Engineer: The target is an HTH deoR-type domain-containing protein from Halobacteria, possibly just one domain of it. The binder is an antibody Fv.

Target: MGDGTRSGPFEKQHPDEALVRFIETEEVVTTREVADRFDYHLQTARRRLNALHDEGVIERKDVGKRFVWWISDESSTRG

Starting binder: VH: QVQLVQSGAEVRKPGASVKVSCKASGDTSKAAIYSWVRQAPGQGLEWMGSIFPVLDVTAYAQKFQGRVTITADESTSTAYMELSSLRSEDTAIYYCARHVLVRDDRSSWGKGTLVTVSS VL: DIQMTQSPSTLSASIGDRVTITCRASEGISNNLAWYQQKPGKAPKLLIYKASNLQSGAPSRFSGSGSGTDFTLTISSLQPDDFATYYCQQHYKWPLTFGGGTKLEIK

In silico complex, binder last:
């Protein structure tokens, strides 16, 4: 399934909920892990993760020339 | 609260190798990064390398590239550092530090392992 | 690699003095900087994380400031327990790097 964020605002509001829950549950993920979990092409996974990062929902860090992603500390769920 | 227990002091001759361990307990986050930092007598802190065990990704300081190997065992929450081709200037205290990537970059430190290299 | 330049390397001061130690990164690291205190024979002890946050249990006379490339550790009124060596460290990206240290000595 491709990234539908360009087709309308409604899709941008909802399509990421499962992705955010996955990242939160896993604590930290790679782009490849996201692609595998949701059956995305790697480029699609990268695009969706960057969008969440640009929105401040997730953080990223370059770890040995690859990115890892996690939920922002300031936006961490309670408990 | 995480605690880091490092293996005991080592004495080696020049040319030998040494392997130091660092076991974490009290927190098993898979987002943990282990770093190895050494300090020669009277000198500053010198980063040797780090490992992110969940991805088995390592980075080494250029000074140690080719002589240091850092590994980890996620099942035992243990990191290892092996330094080969030892020289007298490798005499130092070797610290393990651990932080969880999704936290405030707050590192926990082991008490250090003295490695003495003498003929 | 991000170089961390720390100054001064040695600082002599008296009890009650205001002390300032600086750390400069060779490229922007946002607020990804920690300050450590180390006494002889002991592991480094975290004082400040994310440039300006005081670690639980650290004395309130310690403060950190800065963002980007220039960072400062300040001790507002030096106490006997504060004579130690101080290091900055960046956590912005790998490889993680330290400043060269500042040995704070009694005048």
């Amino acid at each position: 399934m491709g990234d539908g964020t360009r087709s309308g605002p409604f899709e941008k509001q909802h399509p990421d909920e499962a992705l955010v829950r996955f990242i939160e549950t896993e604590e930290v993920v790679t782009t490849r892990e996201v692609a595998d979990r949701f059956d995305y092409h790697l480029q699609t996974a990268r695009r969706r993760l960057n969008a969440l990062h640009d929105e401040g929902v997730i953080e990223r860090k370059d770890v040995g020339k690859r990115f890892v992603w996690w939920i922002s500390d300031e936006s961490s769920t309670r408990g | 609260q995480v605690q880091l227990v490092q293996s005991g002091a080592e004495v080696r001759k020049p040319g030998a190798s040494v392997k130091v361990s660092c076991k974490a307990s009290g927190d098993t986050s898979k987002a943990a990064i282990y770093s190895w930092v050494r300090q020669a007598p009277g000198q500053g802190l010198e980063w040797m390398g780090s490992i992110f065990p969940v991805l088995d990704v390592t980075a080494y300081a250029q000074k140690f590239q080719g002589r240091v190997t850092i590994t980890a065992d996620e099942s035992t929450s243990t990191a290892y550092m092996e330094l080969s081709s030892l020289r007298s200037e490798d005499t130092a205290i070797y610290y393990c530090a651990r932080h969880v990537l999704v936290r405030d970059d707050r590192s926990s430190w082991g008490k250090g392992t003295l490695v003495t290299v003498s003929s | 690699d991000i170089q961390m330049t720390q100054s001064p390397s040695t600082l002599s001061a008296s009890i009650g003095d205001r002390v300032t130690i600086t750390c400069r990164a060779s490229e922007g690291i946002s607020n990804n900087l920690a300050w450590y205190q180390q006494k002889p024979g002991k592991a480094p002890k975290l004082l400040i994380y994310k440039a300006s946050n005081l670690q639980s249990g650290a004395p309130s006379r310690f403060s950190g400031s800065g963002s980007g490339t220039d960072f400062t550790l300040t001790i507002s009124s030096l106490q006997p327990d504060d004579f130690a060596t101080y290091y900055c460290q960046q956590h912005y990206k790998w490889p993680l790097t330290f400043g060269g240290g500042t040995k704070l000595e009694i005048k």

Where does the antibody sit?

Analyst: Across strands bearing Lys61, Val68 and Trp70, and loops bearing Glu27, Val28 and Val63. All structures and outcomes here are computed, not measured. Numbering is sequential along each chain; binder residues are marked heavy or light, and the rest are the target's. Each mutant is compared with the template, the best design so far.

Engineer: Does light Asn32Glu gain or lose predicted affinity?

Analyst: Neither; predicted affinity is conserved. The asparagine has no steady contact, while glutamate forms a salt bridge with Lys61. Surrendering water may cost the charges what their pairing earns.

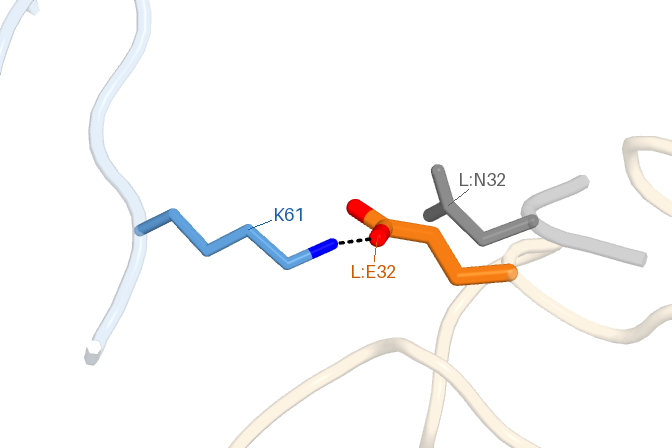
Light Asn32Glu beside Lys61, with the old side chain gray, the new one orange and target residues blue. Here and below, any dashes link polar atoms that lie close in one sampled model; a bond that most other predictions lack is treated as absent in the text.

Engineer: Can heavy Lys30Arg/Val102Arg be regarded as beneficial?

Analyst: No, it is predicted to be inconsequential. Heavy Arg30 trades a salt bridge with Glu26 for one with Glu33, and packing on Val28 for a backbone hydrogen bond. Heavy Arg102 pairs with Glu27, but packing on Trp70 disappears there and at heavy Leu101. Gains and losses may cancel.

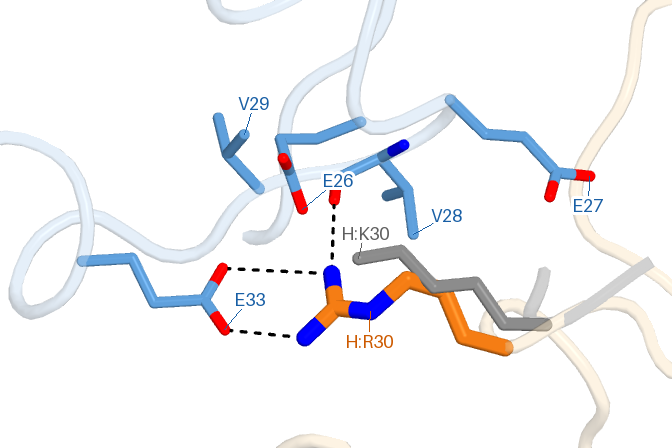
Heavy Lys30Arg with Glu26, Val28 and Glu33.

Engineer: Does heavy Ser29Arg/Leu101Gly compromise recognition?

Analyst: No, modelled recognition is unaffected. The serine's hydrogen bond to Glu27 and the leucine's packing on Lys61 and Trp70 vanish, but the pose shifts and heavy Arg103 settles against Trp70, perhaps compensating.

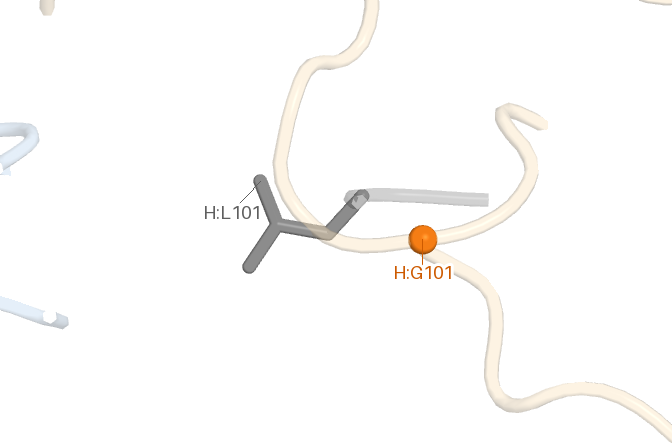
Heavy Leu101Gly, with the old binder laid onto the new pose and no target residue close enough to draw.

Engineer: Does heavy Ser29Ala reduce predicted affinity?

Analyst: No, the prediction stays level. Alanine lacks the hydroxyl that bonds to Glu27, so that bond seems dispensable here.

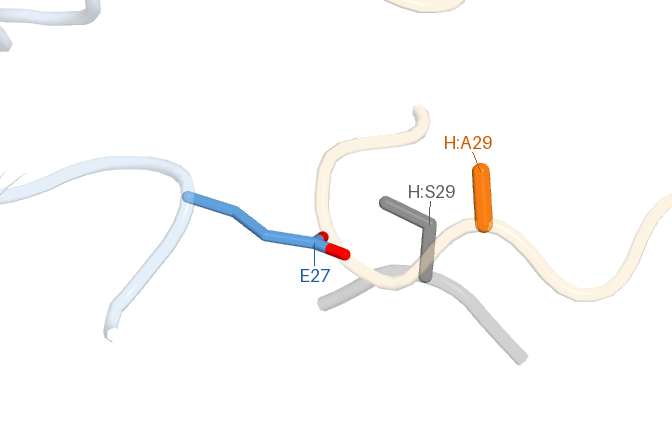
Heavy Ser29Ala with Glu27.

Engineer: Does light Lys50Asn make a better binder?

Analyst: No, it is predicted to be no different. Lysine only grazes Asp73 and asparagine has no steady contact, so little seems at stake in this template.

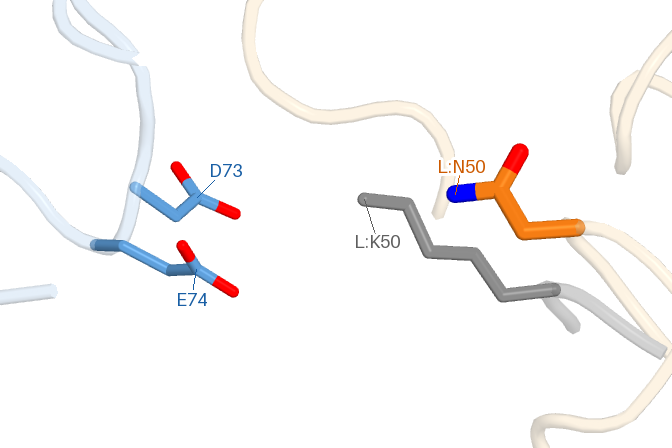
Light Lys50Asn with Asp73 and Glu74.

Engineer: Is heavy Lys30Ile expected to gain or lose affinity?

Analyst: Neither, by the prediction. Isoleucine gives up the Glu26 salt bridge and Val28 packing, while heavy Asp105 pairs with Lys61, possibly offsetting that.

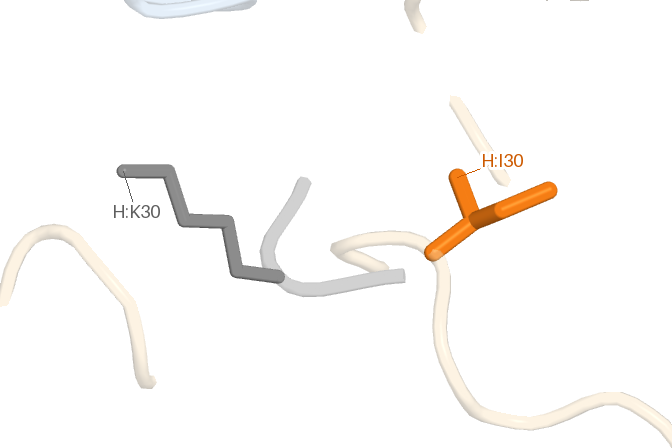
Heavy Lys30Ile, with the old binder overlaid on the new pose and no target residue near enough to show.

Engineer: Is heavy Leu55Trp beneficial for engaging the target?

Analyst: No, its computed effect is negligible. Tryptophan keeps leucine's packing on Thr30 and Val68, spreads onto Val28, Val29 and Glu33, and hydrogen-bonds to Glu33. The contacts don't explain why this brings no gain.

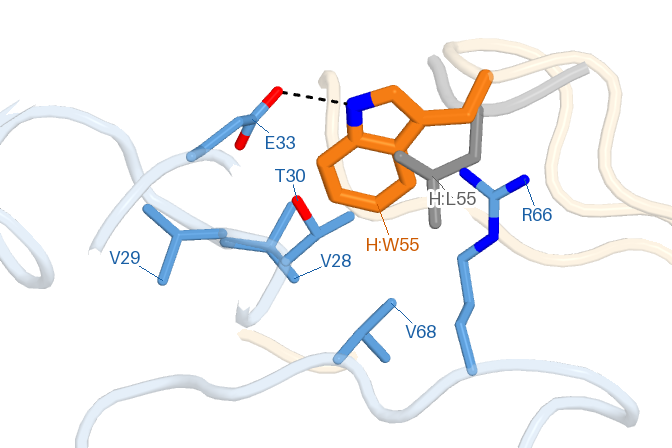
Heavy Leu55Trp with Val28, Thr30, Glu33 and Val68.

Engineer: Does recognition suffer with light Tyr92His?

Analyst: No, predicted recognition holds. Tyrosine merely brushes Lys61, so losing that touch with histidine probably costs little.

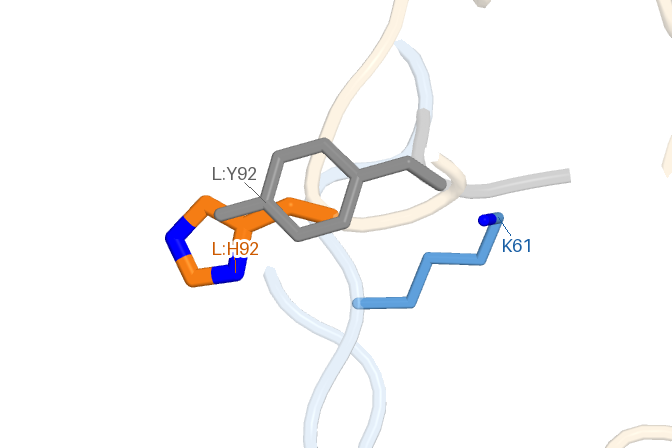
Light Tyr92His with Lys61.

Engineer: Does heavy Ala31Lys lower predicted affinity?

Analyst: No, it leaves the prediction as is. Alanine packs on Glu27 and Val28; lysine keeps only Glu27, forming no salt bridge despite its opposite charge. The template still stands unchanged.

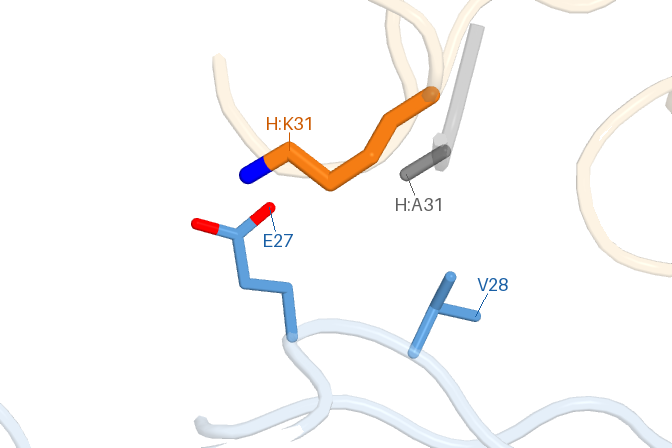
Heavy Ala31Lys with Glu27 and Val28.

Engineer: Does light Tyr92Phe improve the binder?

Analyst: No, it is modelled as equivalent. Without the hydroxyl, the ring still just skims Lys61. Like histidine, it suggests a peripheral position.

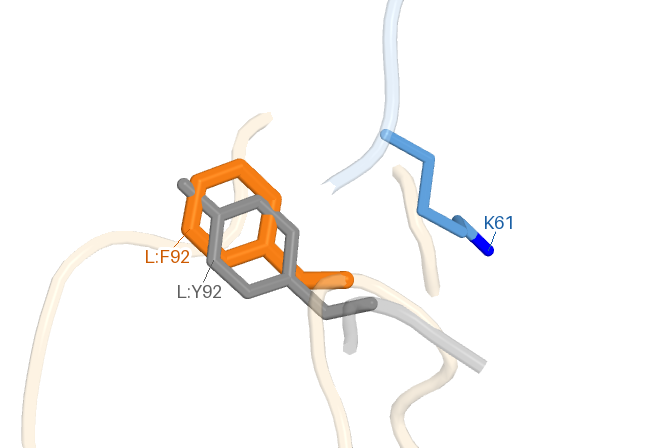
Light Tyr92Phe with Lys61.

Engineer: Does predicted affinity rise or fall with heavy Ala31Glu?

Analyst: Neither; the prediction is steady. Glutamate retains Val28 packing but brings a like charge near Glu27, and heavy Ser29 and heavy Val102 lose hold of Glu27. Either charge is apparently tolerated here.

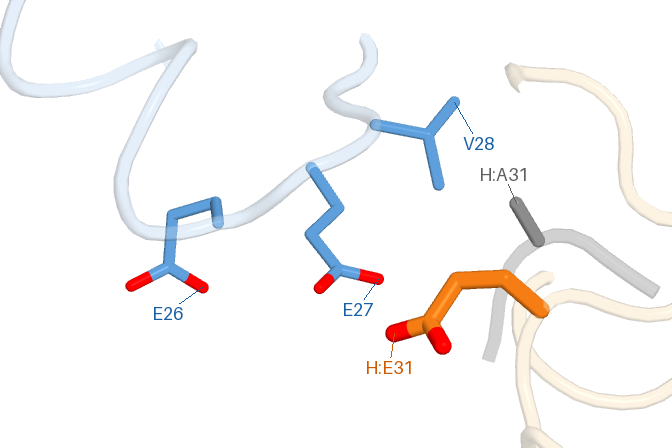
Heavy Ala31Glu with Glu26, Glu27 and Val28.

Engineer: Would heavy Leu55Glu count as beneficial?

Analyst: No, it is predicted to be neutral. Glutamate keeps Thr30, loses Val68 and forms a salt bridge with Arg66, but sits near the like-charged Glu33. Attraction and repulsion may balance.

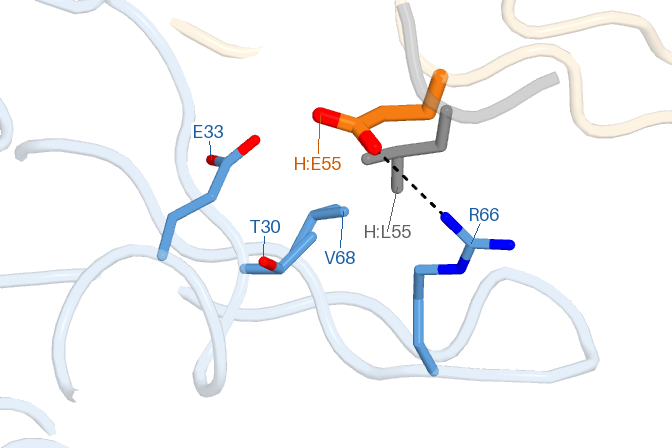
Heavy Leu55Glu with Thr30, Glu33, Arg66 and Val68.

Engineer: Does heavy Asp104Gly compromise recognition?

Analyst: No, predicted recognition improves. Aspartate has no steady contact and glycine hardly reaches Asp73, but backbone hydrogen bonds appear from heavy Lys30 to Glu27 and from heavy Leu101 to Trp70, and light Lys50 pairs with Glu59. Glycine's flexibility, or removing a negative charge near an acidic surface, may let the loops settle. This mutant becomes the template.

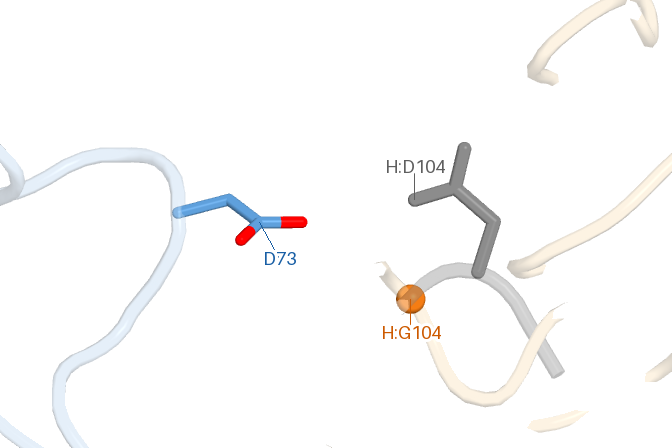
Heavy Asp104Gly with Asp73.

Engineer: Does heavy Ile33Tyr/Asp105Arg reduce predicted affinity?

Analyst: No, it raises predicted affinity. Tyrosine packs on Lys61, where isoleucine has no steady contact. Arginine replaces an aspartate that grazes Lys61 and forms a salt bridge with Glu59, though it stays near Lys61's like charge. Heavy Ser29 loses its bond to Glu27, and heavy Lys30 its bonds to Glu26. Neither mutation can be credited alone; both enter the template.

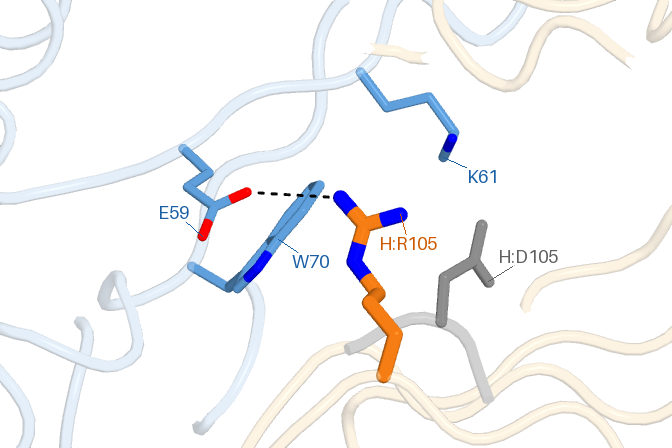
Heavy Asp105Arg with Glu59, Lys61 and Trp70.

Engineer: Does light Leu96Glu make a better binder?

Analyst: Yes, it is predicted to. Leucine has no steady contact, whereas glutamate forms a salt bridge with Lys61. Heavy Ser29 regains Glu27, while heavy Arg105 loses Glu59. Light Asn32Glu reaches the same lysine without benefit in the starting template, so placement or surroundings probably matter: here the acid may ease the crowding of positive charges. It joins the template.

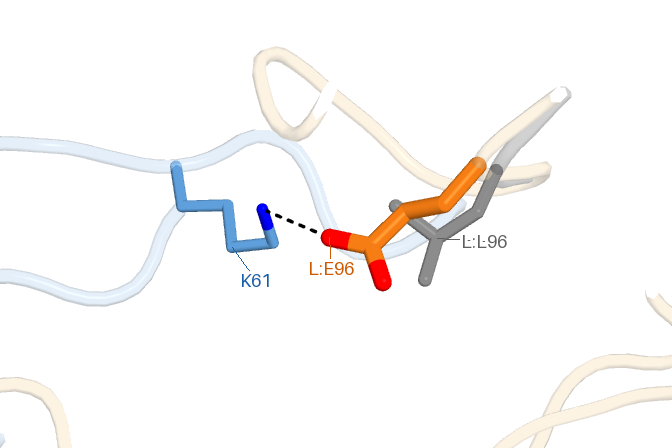
Light Leu96Glu with Lys61.

Engineer: Does heavy Tyr33Phe gain or lose predicted affinity?

Analyst: Neither; predicted affinity is conserved. Both rings pack on Lys61, so the hydroxyl seems unnecessary. The template keeps tyrosine.

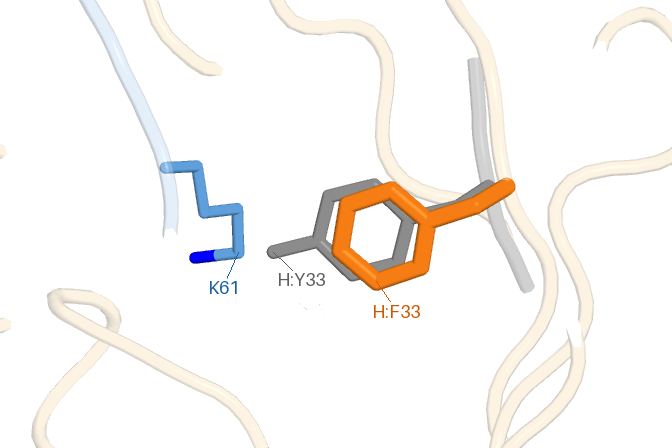
Heavy Tyr33Phe with Lys61.

Engineer: Can heavy Ala31Val/Tyr33Ile be regarded as beneficial?

Analyst: No, it is predicted to be detrimental. Valine still packs on Glu27 and Val28, but alanine's backbone hydrogen bond to Glu27 goes, as do those that heavy Ser29 and heavy Lys30 make to that residue. Isoleucine gives up the ring's packing on Lys61. Either mutation could be responsible, and neither is kept.

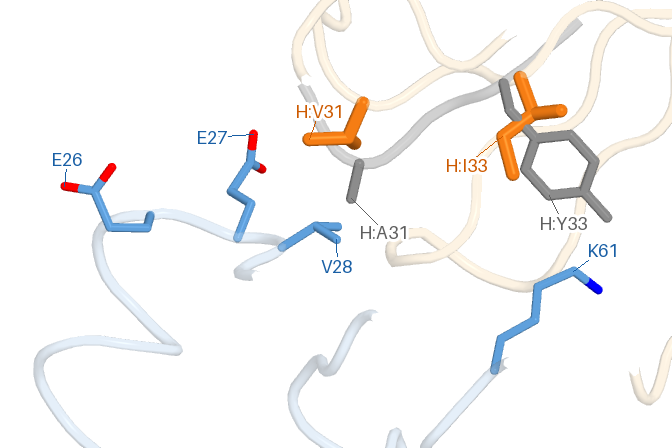
Heavy Ala31Val/Tyr33Ile with Glu27, Val28 and Lys61.

Engineer: Does heavy Phe52Gly compromise recognition?

Analyst: Yes, modelled recognition is compromised. Phenylalanine packs on Val28, while glycine only brushes Val63, and heavy Leu55 loses Val28 and Val68. Heavy Pro53 moves onto those valines, but apparently cannot replace the ring's hydrophobic bulk. The template stays.

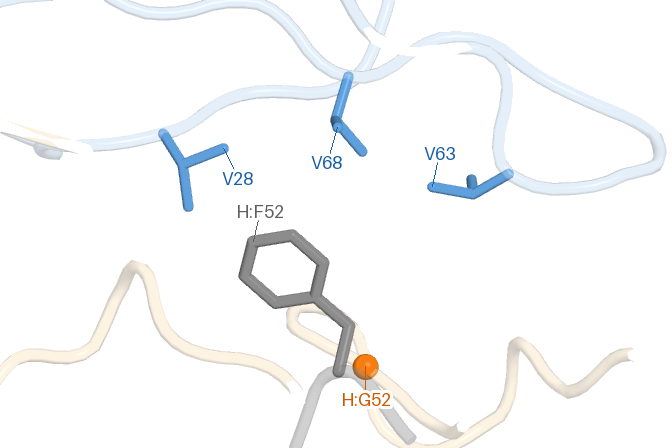
Heavy Phe52Gly with Val28, Val63 and Val68.

Engineer: Which design comes out best overall?

Analyst: The one carrying heavy Ile33Tyr/Asp104Gly/Asp105Arg and light Leu96Glu. It is predicted to be far better than the start, with moderate confidence in the modelled interface.

Final sequence: VH: QVQLVQSGAEVRKPGASVKVSCKASGDTSKAAYYSWVRQAPGQGLEWMGSIFPVLDVTAYAQKFQGRVTITADESTSTAYMELSSLRSEDTAIYYCARHVLVRGRRSSWGKGTLVTVSS VL: DIQMTQSPSTLSASIGDRVTITCRASEGISNNLAWYQQKPGKAPKLLIYKASNLQSGAPSRFSGSGSGTDFTLTISSLQPDDFATYYCQQHYKWPETFGGGTKLEIK

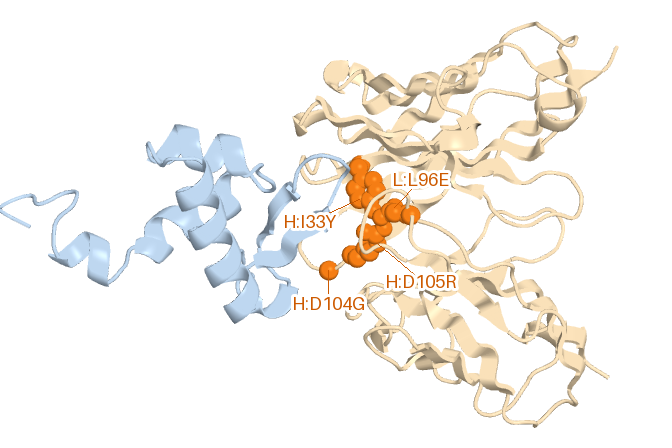
The whole final complex, with the target pale blue, the binder pale orange and side chains that differ from the start as orange spheres.

Engineer: What does this target want from a binder?

Analyst: The predictions favor surrounding Lys61 with an acid at light position 96, a backbone hydrogen bond from light His91 and probably an aromatic ring at heavy 33. They favor hydrophobic cover for Val28, Val63 and Val68, supplied by heavy Phe52, heavy Val57, light Trp94 and the more tolerant heavy 55.

Glycine is preferred to aspartate at heavy 104, where it accompanies backbone bonds to Glu27 and Trp70. Heavy Leu101 and heavy Val102 pack on Trp70, and light Lys50 supplies a positive charge for Glu59 and Asp73. Heavy Arg105 is carried along, its own worth unresolved.

The predictions argue against stripping heavy 52 to glycine, or combining valine at heavy 31 with isoleucine at heavy 33. Nor do they reward every added contact: extra bulk at heavy 55 and new salt bridges from heavy 55 or light 32 bring no computed gain.